Antibody design against the oligophrenin-1 PH domain

A tryptophan in a loop between two strands marked the site on the PH domain of chimpanzee oligophrenin-1. Alanine, leucine and glycine followed it in the loop, and several lysines and arginines lay around the site. The binder was an antibody Fv. All structures and outcomes here were computed rather than measured, and real binding may differ.

Target sequence: QPTIEGYLYTQEKWALGISWVKYYCQYEKETKTLTMTPMEQKPGAKQGPLDLTLKYCVRRKTESIDKRFCFDIETNERPGTITLQALSEANRRLWMEAMDGKEP

Starting antibody: VH: QVQLVQSGAEVKKPGSSVKVSCKASGYTFSRAAYEWVRQAPGQGLEWMGIIEPYRDKIDYNQRFKGRVTITADESTSTAYMELSSLRSEDTAVYYCARIEPILNEYEQLWGQGTLVTVSS VL: DIVMTQTPLSLSVTPGQPASISCRSSQSIVYDDNYNFFHWYLQKPGQSPQLLIYEASNRASGVPDRFSGSGSGTDFTLKISRVEAEDVGVYYCMQFLKGTHTFGQGTKLEIK

Computed backbone of the complex, before any changes:
Amino acid sequence: QPTIEGYLYTQEKWALGISWVKYYCQYEKETKTLTMTPMEQKPGAKQGPLDLTLKYCVRRKTESIDKRFCFDIETNERPGTITLQALSEANRRLWMEAMDGKEP
Amino acid sequence: QVQLVQSGAEVKKPGSSVKVSCKASGYTFSRAAYEWVRQAPGQGLEWMGIIEPYRDKIDYNQRFKGRVTITADESTSTAYMELSSLRSEDTAVYYCARIEPILNEYEQLWGQGTLVTVSS
Amino acid sequence: DIVMTQTPLSLSVTPGQPASISCRSSQSIVYDDNYNFFHWYLQKPGQSPQLLIYEASNRASGVPDRFSGSGSGTDFTLKISRVEAEDVGVYYCMQFLKGTHTFGQGTKLEIK
């Protein structure tokens, strides 16, 4: 019974640069809990869902075509900003609304 | 407990090759990358290259391209670095390091180092 | 290649006193306004290097809060608020923006 769920791409920082990784995400507004399950894992992978507690959510200005529909979150479990990419502008609005997101 | 264990020290003659292994214990599979860094006696750190087995990406320091081959065996969680046409200036401690994706708490583990001595 | 230049190359510090190490890159290594492809490492005598500060300002697990990192783009600073005997070793900055990763020359920290 999540408030919102669906696919988001998440910006991951790798030794050879930035990549966008697809996750299935579920957000529960009452608890501010975000569960992110990585997609397309190889057989035998031990990486389970990430369970995060949302602190802050803000829309990201679009400054390049490959970063359209992005928004940033901060969580209790991780330092720094996690950048998420929605599937469309309308999809970003739905996520931002559910997460009580702010304008920059 | 997660560890990186490298193969033991080697003594090599000029012109030969060395292959150093780096085994990650405590994992079965991940999206980790493996870096190789060397340190000649009394010198600083020198990056040799990196492999991201998950994405089949490899990159080398251009100074070593042509002499260095980095590979990984995901079934054994082992990375390898082979340096060919060895010279006395290749005498160094060779380190591997394992890098995890950033969405979890950032983790980087280093192996214990492998001394390779090249002498005639 | 991006060149990383550390200053000073050597420090001798009285225990309890602060220390500061600077690292400058030959070109900007910030991505997307807020991600610096930049780490600090410490290599204690006889040991492997260890990650100290990642992404310019984040302390790695187990690193005491007397260590802090700051800076962005081309200028980065590592500070130790109160140096202790266990802090001796060689400190390296490193950039990993595309292509060849490069380390600074190292800064040796000694206790006076």

Antibody residues carry H: or L: for the heavy or light chain, target residues have no prefix, and numbering is sequential along each chain. At the start, H:Arg31 and H:Pro101 lay against Trp14, H:Leu103 rested on a patch including Leu50 and Ile82, and the light chain met Lys13, Ala15 and Ile18.

The first variant combined H:alanine 33 to methionine, H:asparagine 104 to aspartate and L:tyrosine 31 to tryptophan, and it underperformed the starting design in silico. Of the original residues, only L:Tyr31 had made steady contacts, touching Ile18 and hydrogen bonding to Lys67. The new complex could not be modelled reliably, leaving the cause open.

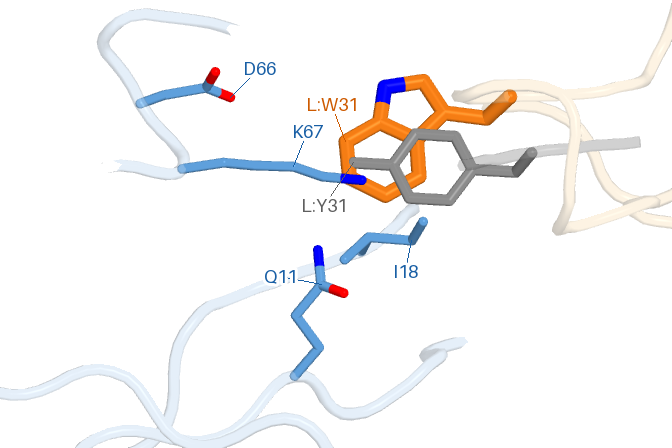
L:tyrosine 31 to tryptophan, with the old side chain gray, the new one orange, and target residues including Ile18 and Lys67 blue. The close-ups each come from a single predicted structure, whose polar contacts are dashed; the description keeps to bonds found in a majority of the models.

With H:phenylalanine 29 to leucine, H:alanine 33 to glutamate and H:proline 101 to lysine, the antibody was predicted to bind far better, and it became the current lead. H:Leu29 settled against Gln47, whereas phenylalanine had only grazed Lys46. Unlike the alanine, H:Glu33 engaged Trp14 and Ala15 and hydrogen bonded to the backbone of Ala15 and Leu16. H:Lys101 kept proline's Trp14 contact and added a bond to the Lys13 backbone. H:Arg55 also gained backbone bonds to Gly17 and Ile18, as did H:Lys57 to Leu16. Pairing polar side chains with the loop's backbone probably helped, though no mutation could be credited alone.

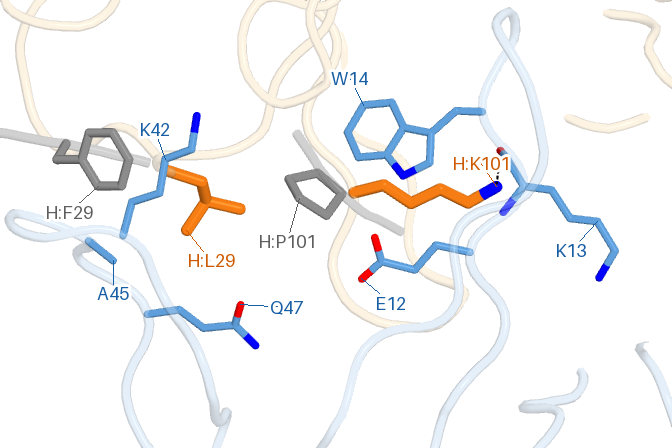
H:proline 101 to lysine and H:phenylalanine 29 to leucine, with Lys13, Trp14 and Gln47.

Changing H:proline 53 to glutamine was predicted to be damaging. Proline had made no steady contact, and the glutamine's backbone bonded to Lys42, but H:Glu33 lost its bond to Leu16 and H:Arg55 its bond to Ile18. Proline may have held CDR-H2 in a useful shape.

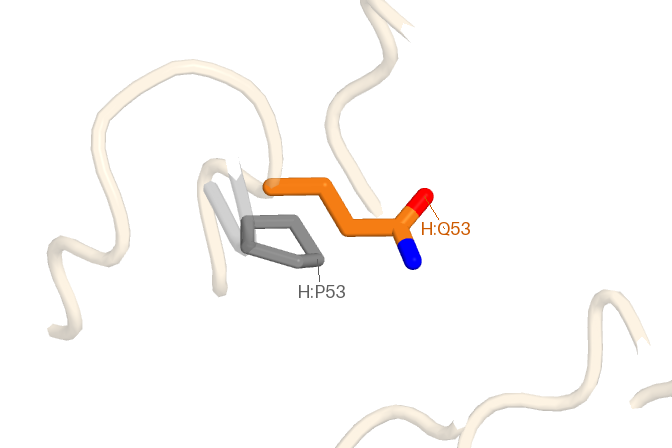
H:proline 53 to glutamine, with the old binder laid onto the new pose.

A variant carrying H:glutamate 33 to aspartate, H:isoleucine 58 to valine and H:isoleucine 102 to leucine was predicted to bind worse than the current lead. Contacts at H:58 and H:102 stayed the same. H:Asp33 still touched Trp14 but lacked glutamate's backbone bonds, perhaps being too short, and H:Arg55 and H:Lys57 lost theirs too.

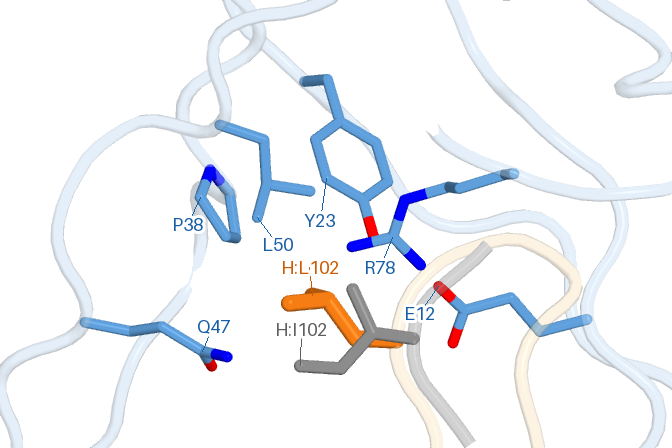
H:isoleucine 102 to leucine, with Gln47, Leu50 and Arg78.

On its own, H:glutamate 33 to methionine underperformed in silico. Methionine lay against Trp14 and Leu16, but the loop's backbone bonds to H:33, H:Arg55 and H:Lys57 disappeared. This suggested that nonpolar contact could not replace a carboxylate accepting hydrogen bonds from backbone amides.

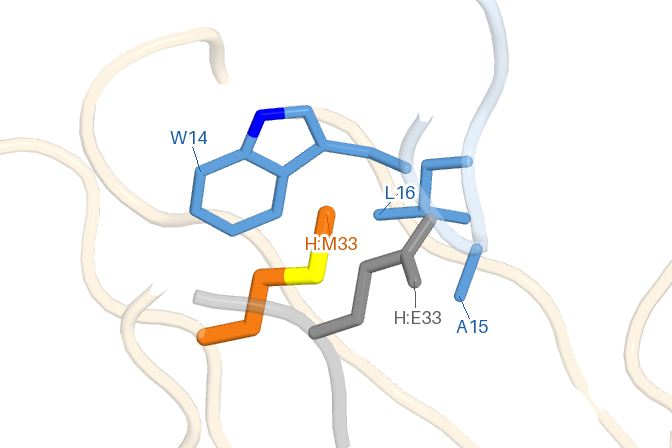
H:glutamate 33 to methionine, with Trp14, Ala15 and Leu16.

The mutation of H:tyrosine 54 to phenylalanine was predicted to be tolerated, with no clear gain, and was not kept. The ring moved from Lys42 to Trp14. H:Glu52 picked up a bond to the Leu16 backbone as H:Glu33 lost its own, possibly an even trade.

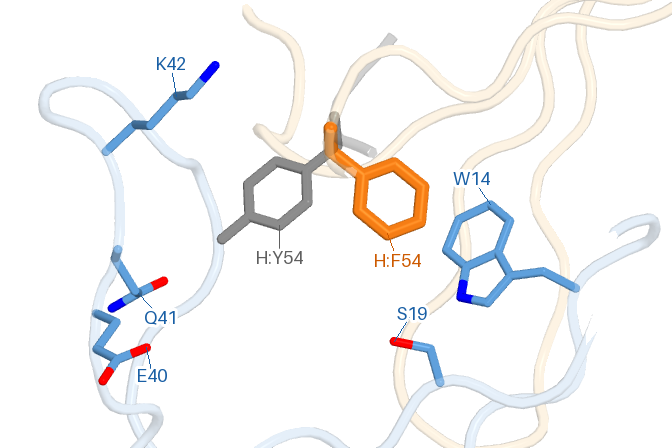
H:tyrosine 54 to phenylalanine, with Trp14 and Lys42.

Changing H:alanine 32 to serine left predicted binding about the same, and the current lead stood. Either side chain only brushed Trp14, and the added hydroxyl found no target partner.

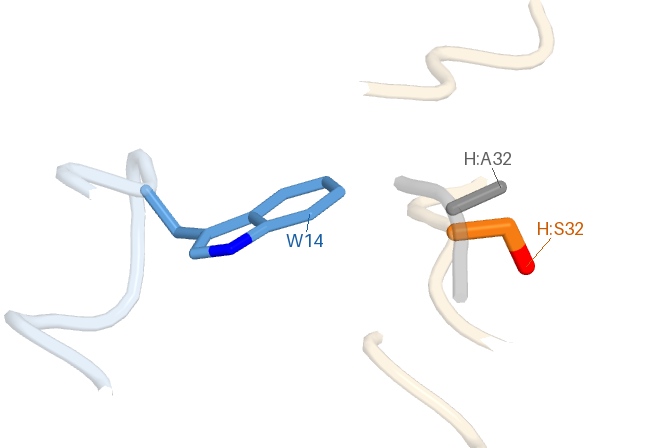
H:alanine 32 to serine, with Trp14.

In CDR-L3, L:phenylalanine 96 to isoleucine was predicted to be damaging. Both residues touched Ala15, but with isoleucine H:Glu33 lost its packing there and H:Arg55 its backbone bonds. A flat ring may have seated the loop better than a branched side chain.

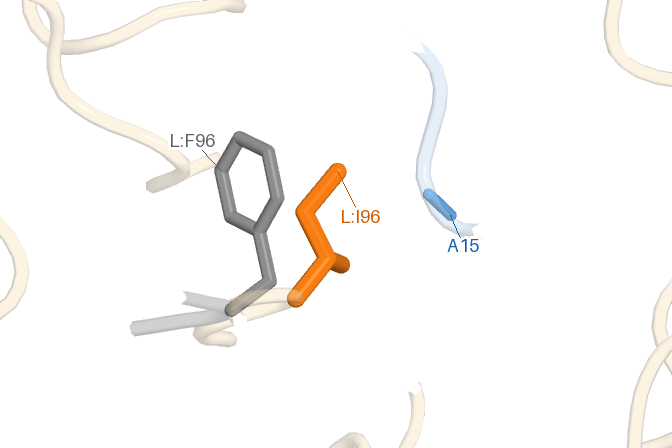
L:phenylalanine 96 to isoleucine, with Ala15.

The variant with H:asparagine 104 to glycine was predicted to bind worse. In the current lead, this CDR-H3 asparagine bonded to the backbone of Pro79 and Thr81 and touched Ile82. Glycine made no steady contact, and H:Ile102 and H:Leu103 each lost some packing, so the amide probably anchored this stretch.

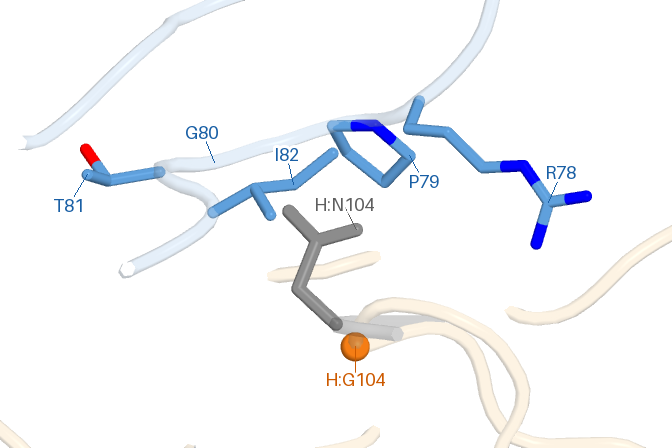
H:asparagine 104 to glycine, with Pro79, Thr81 and Ile82.

Together, H:glutamate 33 to alanine, H:glutamate 52 to glutamine and H:lysine 101 to proline were predicted to be severely damaging. No dependable model of the complex emerged. H:Glu52 had hardly reached the target, so removing the backbone partners H:Glu33 and H:Lys101 seemed the likelier cause.

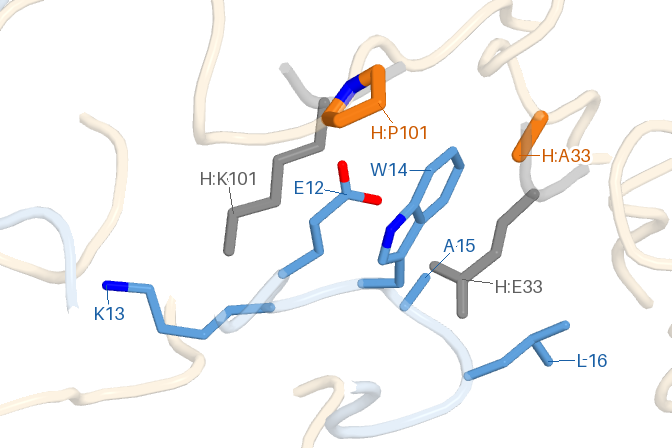
H:glutamate 33 to alanine and H:lysine 101 to proline, with Glu12 through Leu16.

Another variant joined H:serine 30 to isoleucine, H:glutamate 33 to methionine and L:asparagine 34 to tryptophan, and it underperformed in silico. From previously almost idle positions, H:Ile30 reached Glu40 and Gln41 and L:Trp34 reached Lys13. The loop's backbone bonds were lost as with methionine alone, and the extra packing apparently did not compensate.

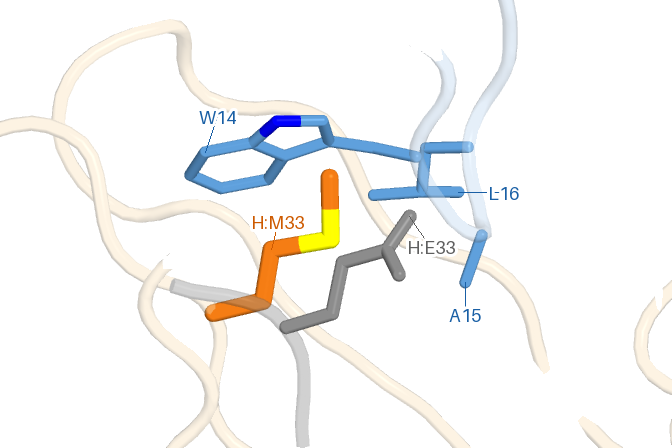
H:glutamate 33 to methionine, beside Trp14, Ala15 and Leu16.

The combination of H:serine 30 to aspartate, H:glutamate 52 to aspartate and H:glutamate 105 to leucine was predicted to be advantageous and became the current lead. Where serine had skimmed Ala45, H:Asp30 rested on it and bonded to the Lys42 backbone. H:Asp52 stayed marginal, and H:Leu105 replaced a salt bridge to Arg78 with packing against it. H:Asn104 and L:Tyr54 gained contact with Pro79, although the bonds from H:Arg55 to Ile18 and H:Lys57 to Leu16 were lost. The mutations' separate contributions were unresolved.

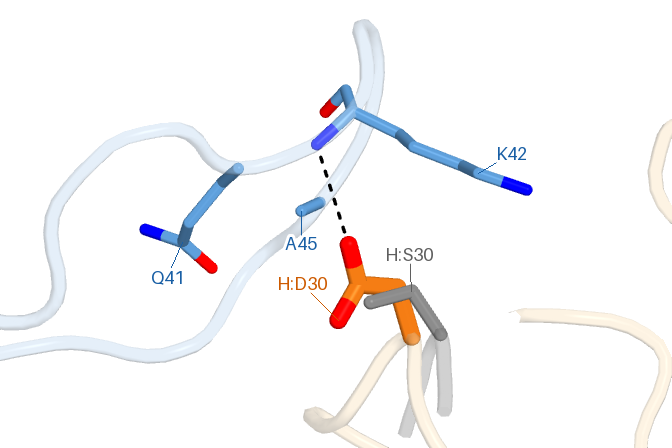
H:serine 30 to aspartate, with Gln41, Lys42 and Ala45.

With L:phenylalanine 96 to tyrosine, the antibody outperformed the current lead in silico and replaced it. Tyrosine kept an aromatic ring against Ala15, and the unchanged contacts did not explain the gain.

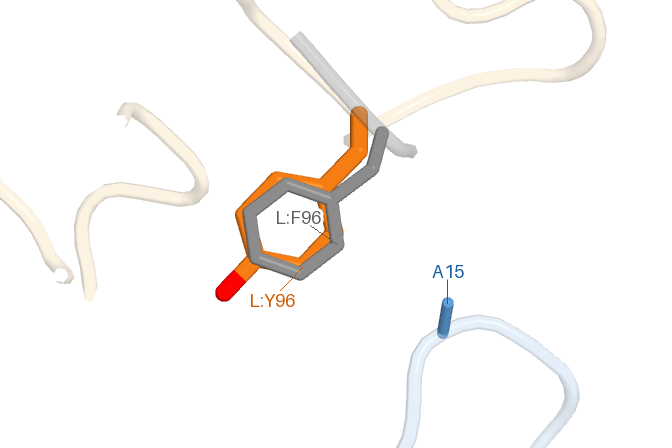
L:phenylalanine 96 to tyrosine, with Ala15.

A charge reversal, H:arginine 31 to aspartate, was predicted to be damaging. Arginine had formed a salt bridge with Glu12 while lying against Trp14 and Val21. Aspartate paired with Lys42 instead, while H:Thr28 lost its hold on Lys46 and H:Asp30 its bond to Lys42. The new charge pair seemed a poor substitute for these contacts.

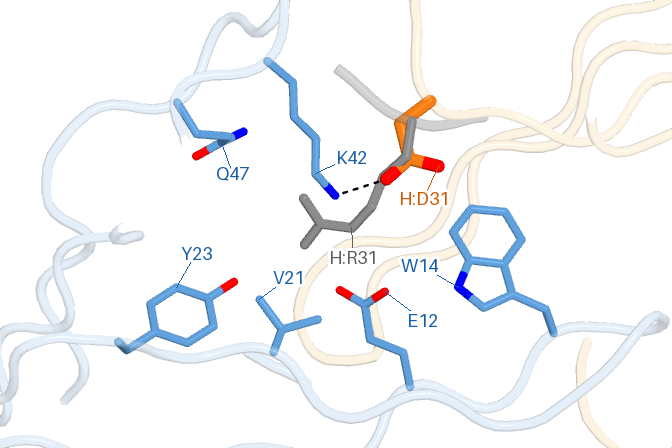
H:arginine 31 to aspartate, with Glu12, Trp14, Val21 and Lys42.

A variant with H:arginine 31 to lysine, H:aspartate 52 to isoleucine and H:asparagine 104 to threonine was predicted to bind far worse. Lysine retained the Glu12 salt bridge but not the packing against Trp14 and Val21. Isoleucine added Trp14 to the aspartate's Leu16 contact, and threonine bonded to Pro79 but no longer to Thr81. H:Thr28 and H:Asp30 again lost backbone bonds. Several losses may have added up.

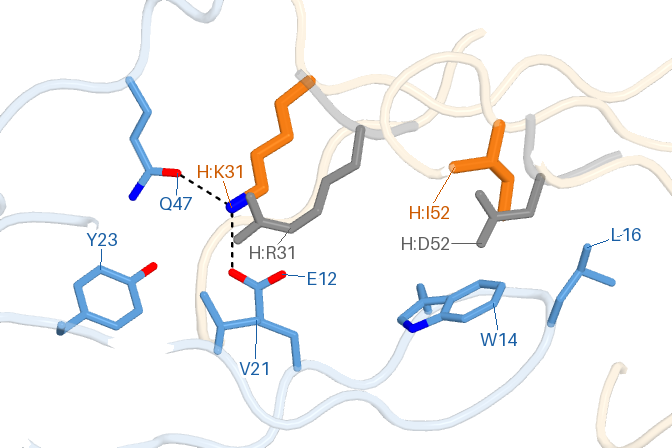
H:arginine 31 to lysine and H:aspartate 52 to isoleucine, with Glu12, Trp14 and Leu16.

Mutating L:tyrosine 31 to aspartate was predicted to be advantageous, and the change was carried forward. The ring had lain against Lys13 and Ile18, whereas aspartate formed a salt bridge with Lys13, plausibly a better match for that positive charge. Meanwhile H:Arg55 gave up its bonds to Glu12 and Ser19 for the Gly17 backbone.

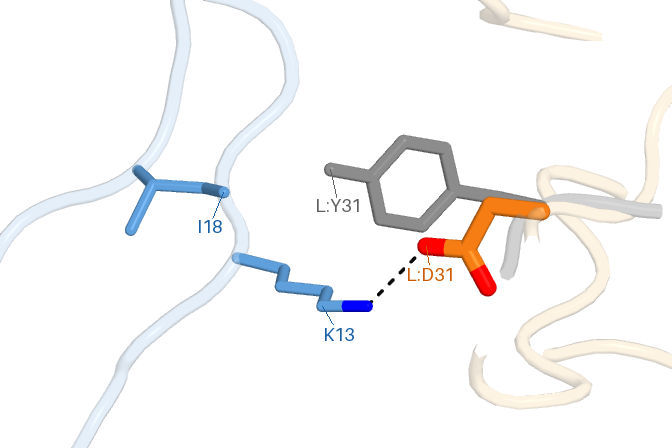
L:tyrosine 31 to aspartate, with Lys13 and Ile18.

The variant combining H:aspartate 30 to serine, H:glutamate 33 to alanine and H:tyrosine 54 to phenylalanine underperformed in silico. H:Ser30 bonded to Ala45 through its backbone but lost Lys42. H:Ala33 kept only the Trp14 contact, and H:Phe54 touched Glu40 as well as Lys42. Since phenylalanine had been tolerated in an earlier lead, the missing carboxylates were the likelier cause.

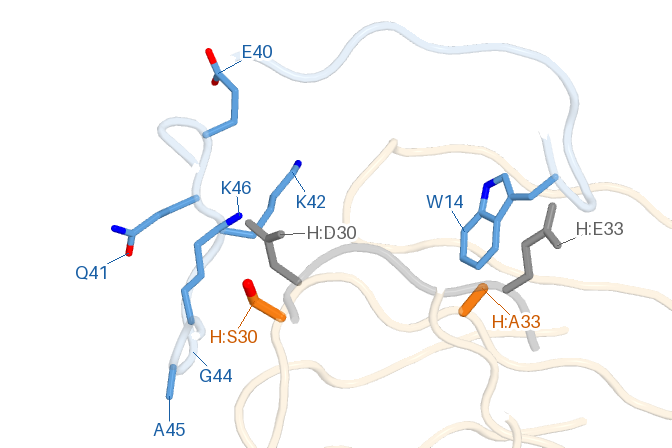
H:aspartate 30 to serine and H:glutamate 33 to alanine, with Trp14, Lys42 and Ala45.

The best design overall carried H:Leu29, H:Asp30, H:Glu33, H:Asp52, H:Lys101, H:Leu105, L:Asp31 and L:Tyr96. It was predicted to bind far better than the starting antibody, with a confidently modelled interface.

Final antibody: VH: QVQLVQSGAEVKKPGSSVKVSCKASGYTLDRAEYEWVRQAPGQGLEWMGIIDPYRDKIDYNQRFKGRVTITADESTSTAYMELSSLRSEDTAVYYCARIEKILNLYEQLWGQGTLVTVSS VL: DIVMTQTPLSLSVTPGQPASISCRSSQSIVDDDNYNFFHWYLQKPGQSPQLLIYEASNRASGVPDRFSGSGSGTDFTLKISRVEAEDVGVYYCMQYLKGTHTFGQGTKLEIK

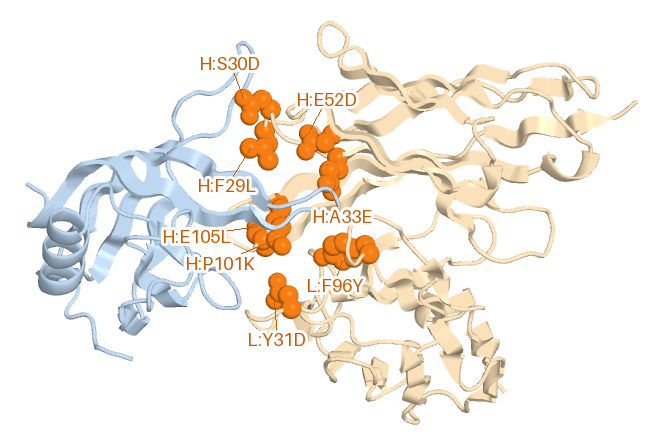
The final complex, with the target pale blue, the binder pale orange, and side chains that differ from the start as orange spheres.

The predictions favored a binder that both surrounded Trp14 and hydrogen bonded to the backbone around it, using glutamate at H:33 and lysine at H:101, supported by H:Arg55 and H:Lys57. They also favored arginine at H:31 to span Glu12 and Trp14, asparagine at H:104 for the Pro79 and Thr81 backbone, aspartate at L:31 facing Lys13, and an aromatic ring, preferably tyrosine, at L:96 against Ala15. H:Leu103 covered the patch around Leu50 and Ile82 but was never varied, while H:Lys101 and H:Asp30 were tested only in combinations.

The predictions disfavored shorter or nonpolar residues at H:33, aspartate at H:31, glycine at H:104, isoleucine at L:96 and glutamine in place of H:Pro53. Added nonpolar contact generally fared poorly when it came at the cost of hydrogen bonds to the target's backbone.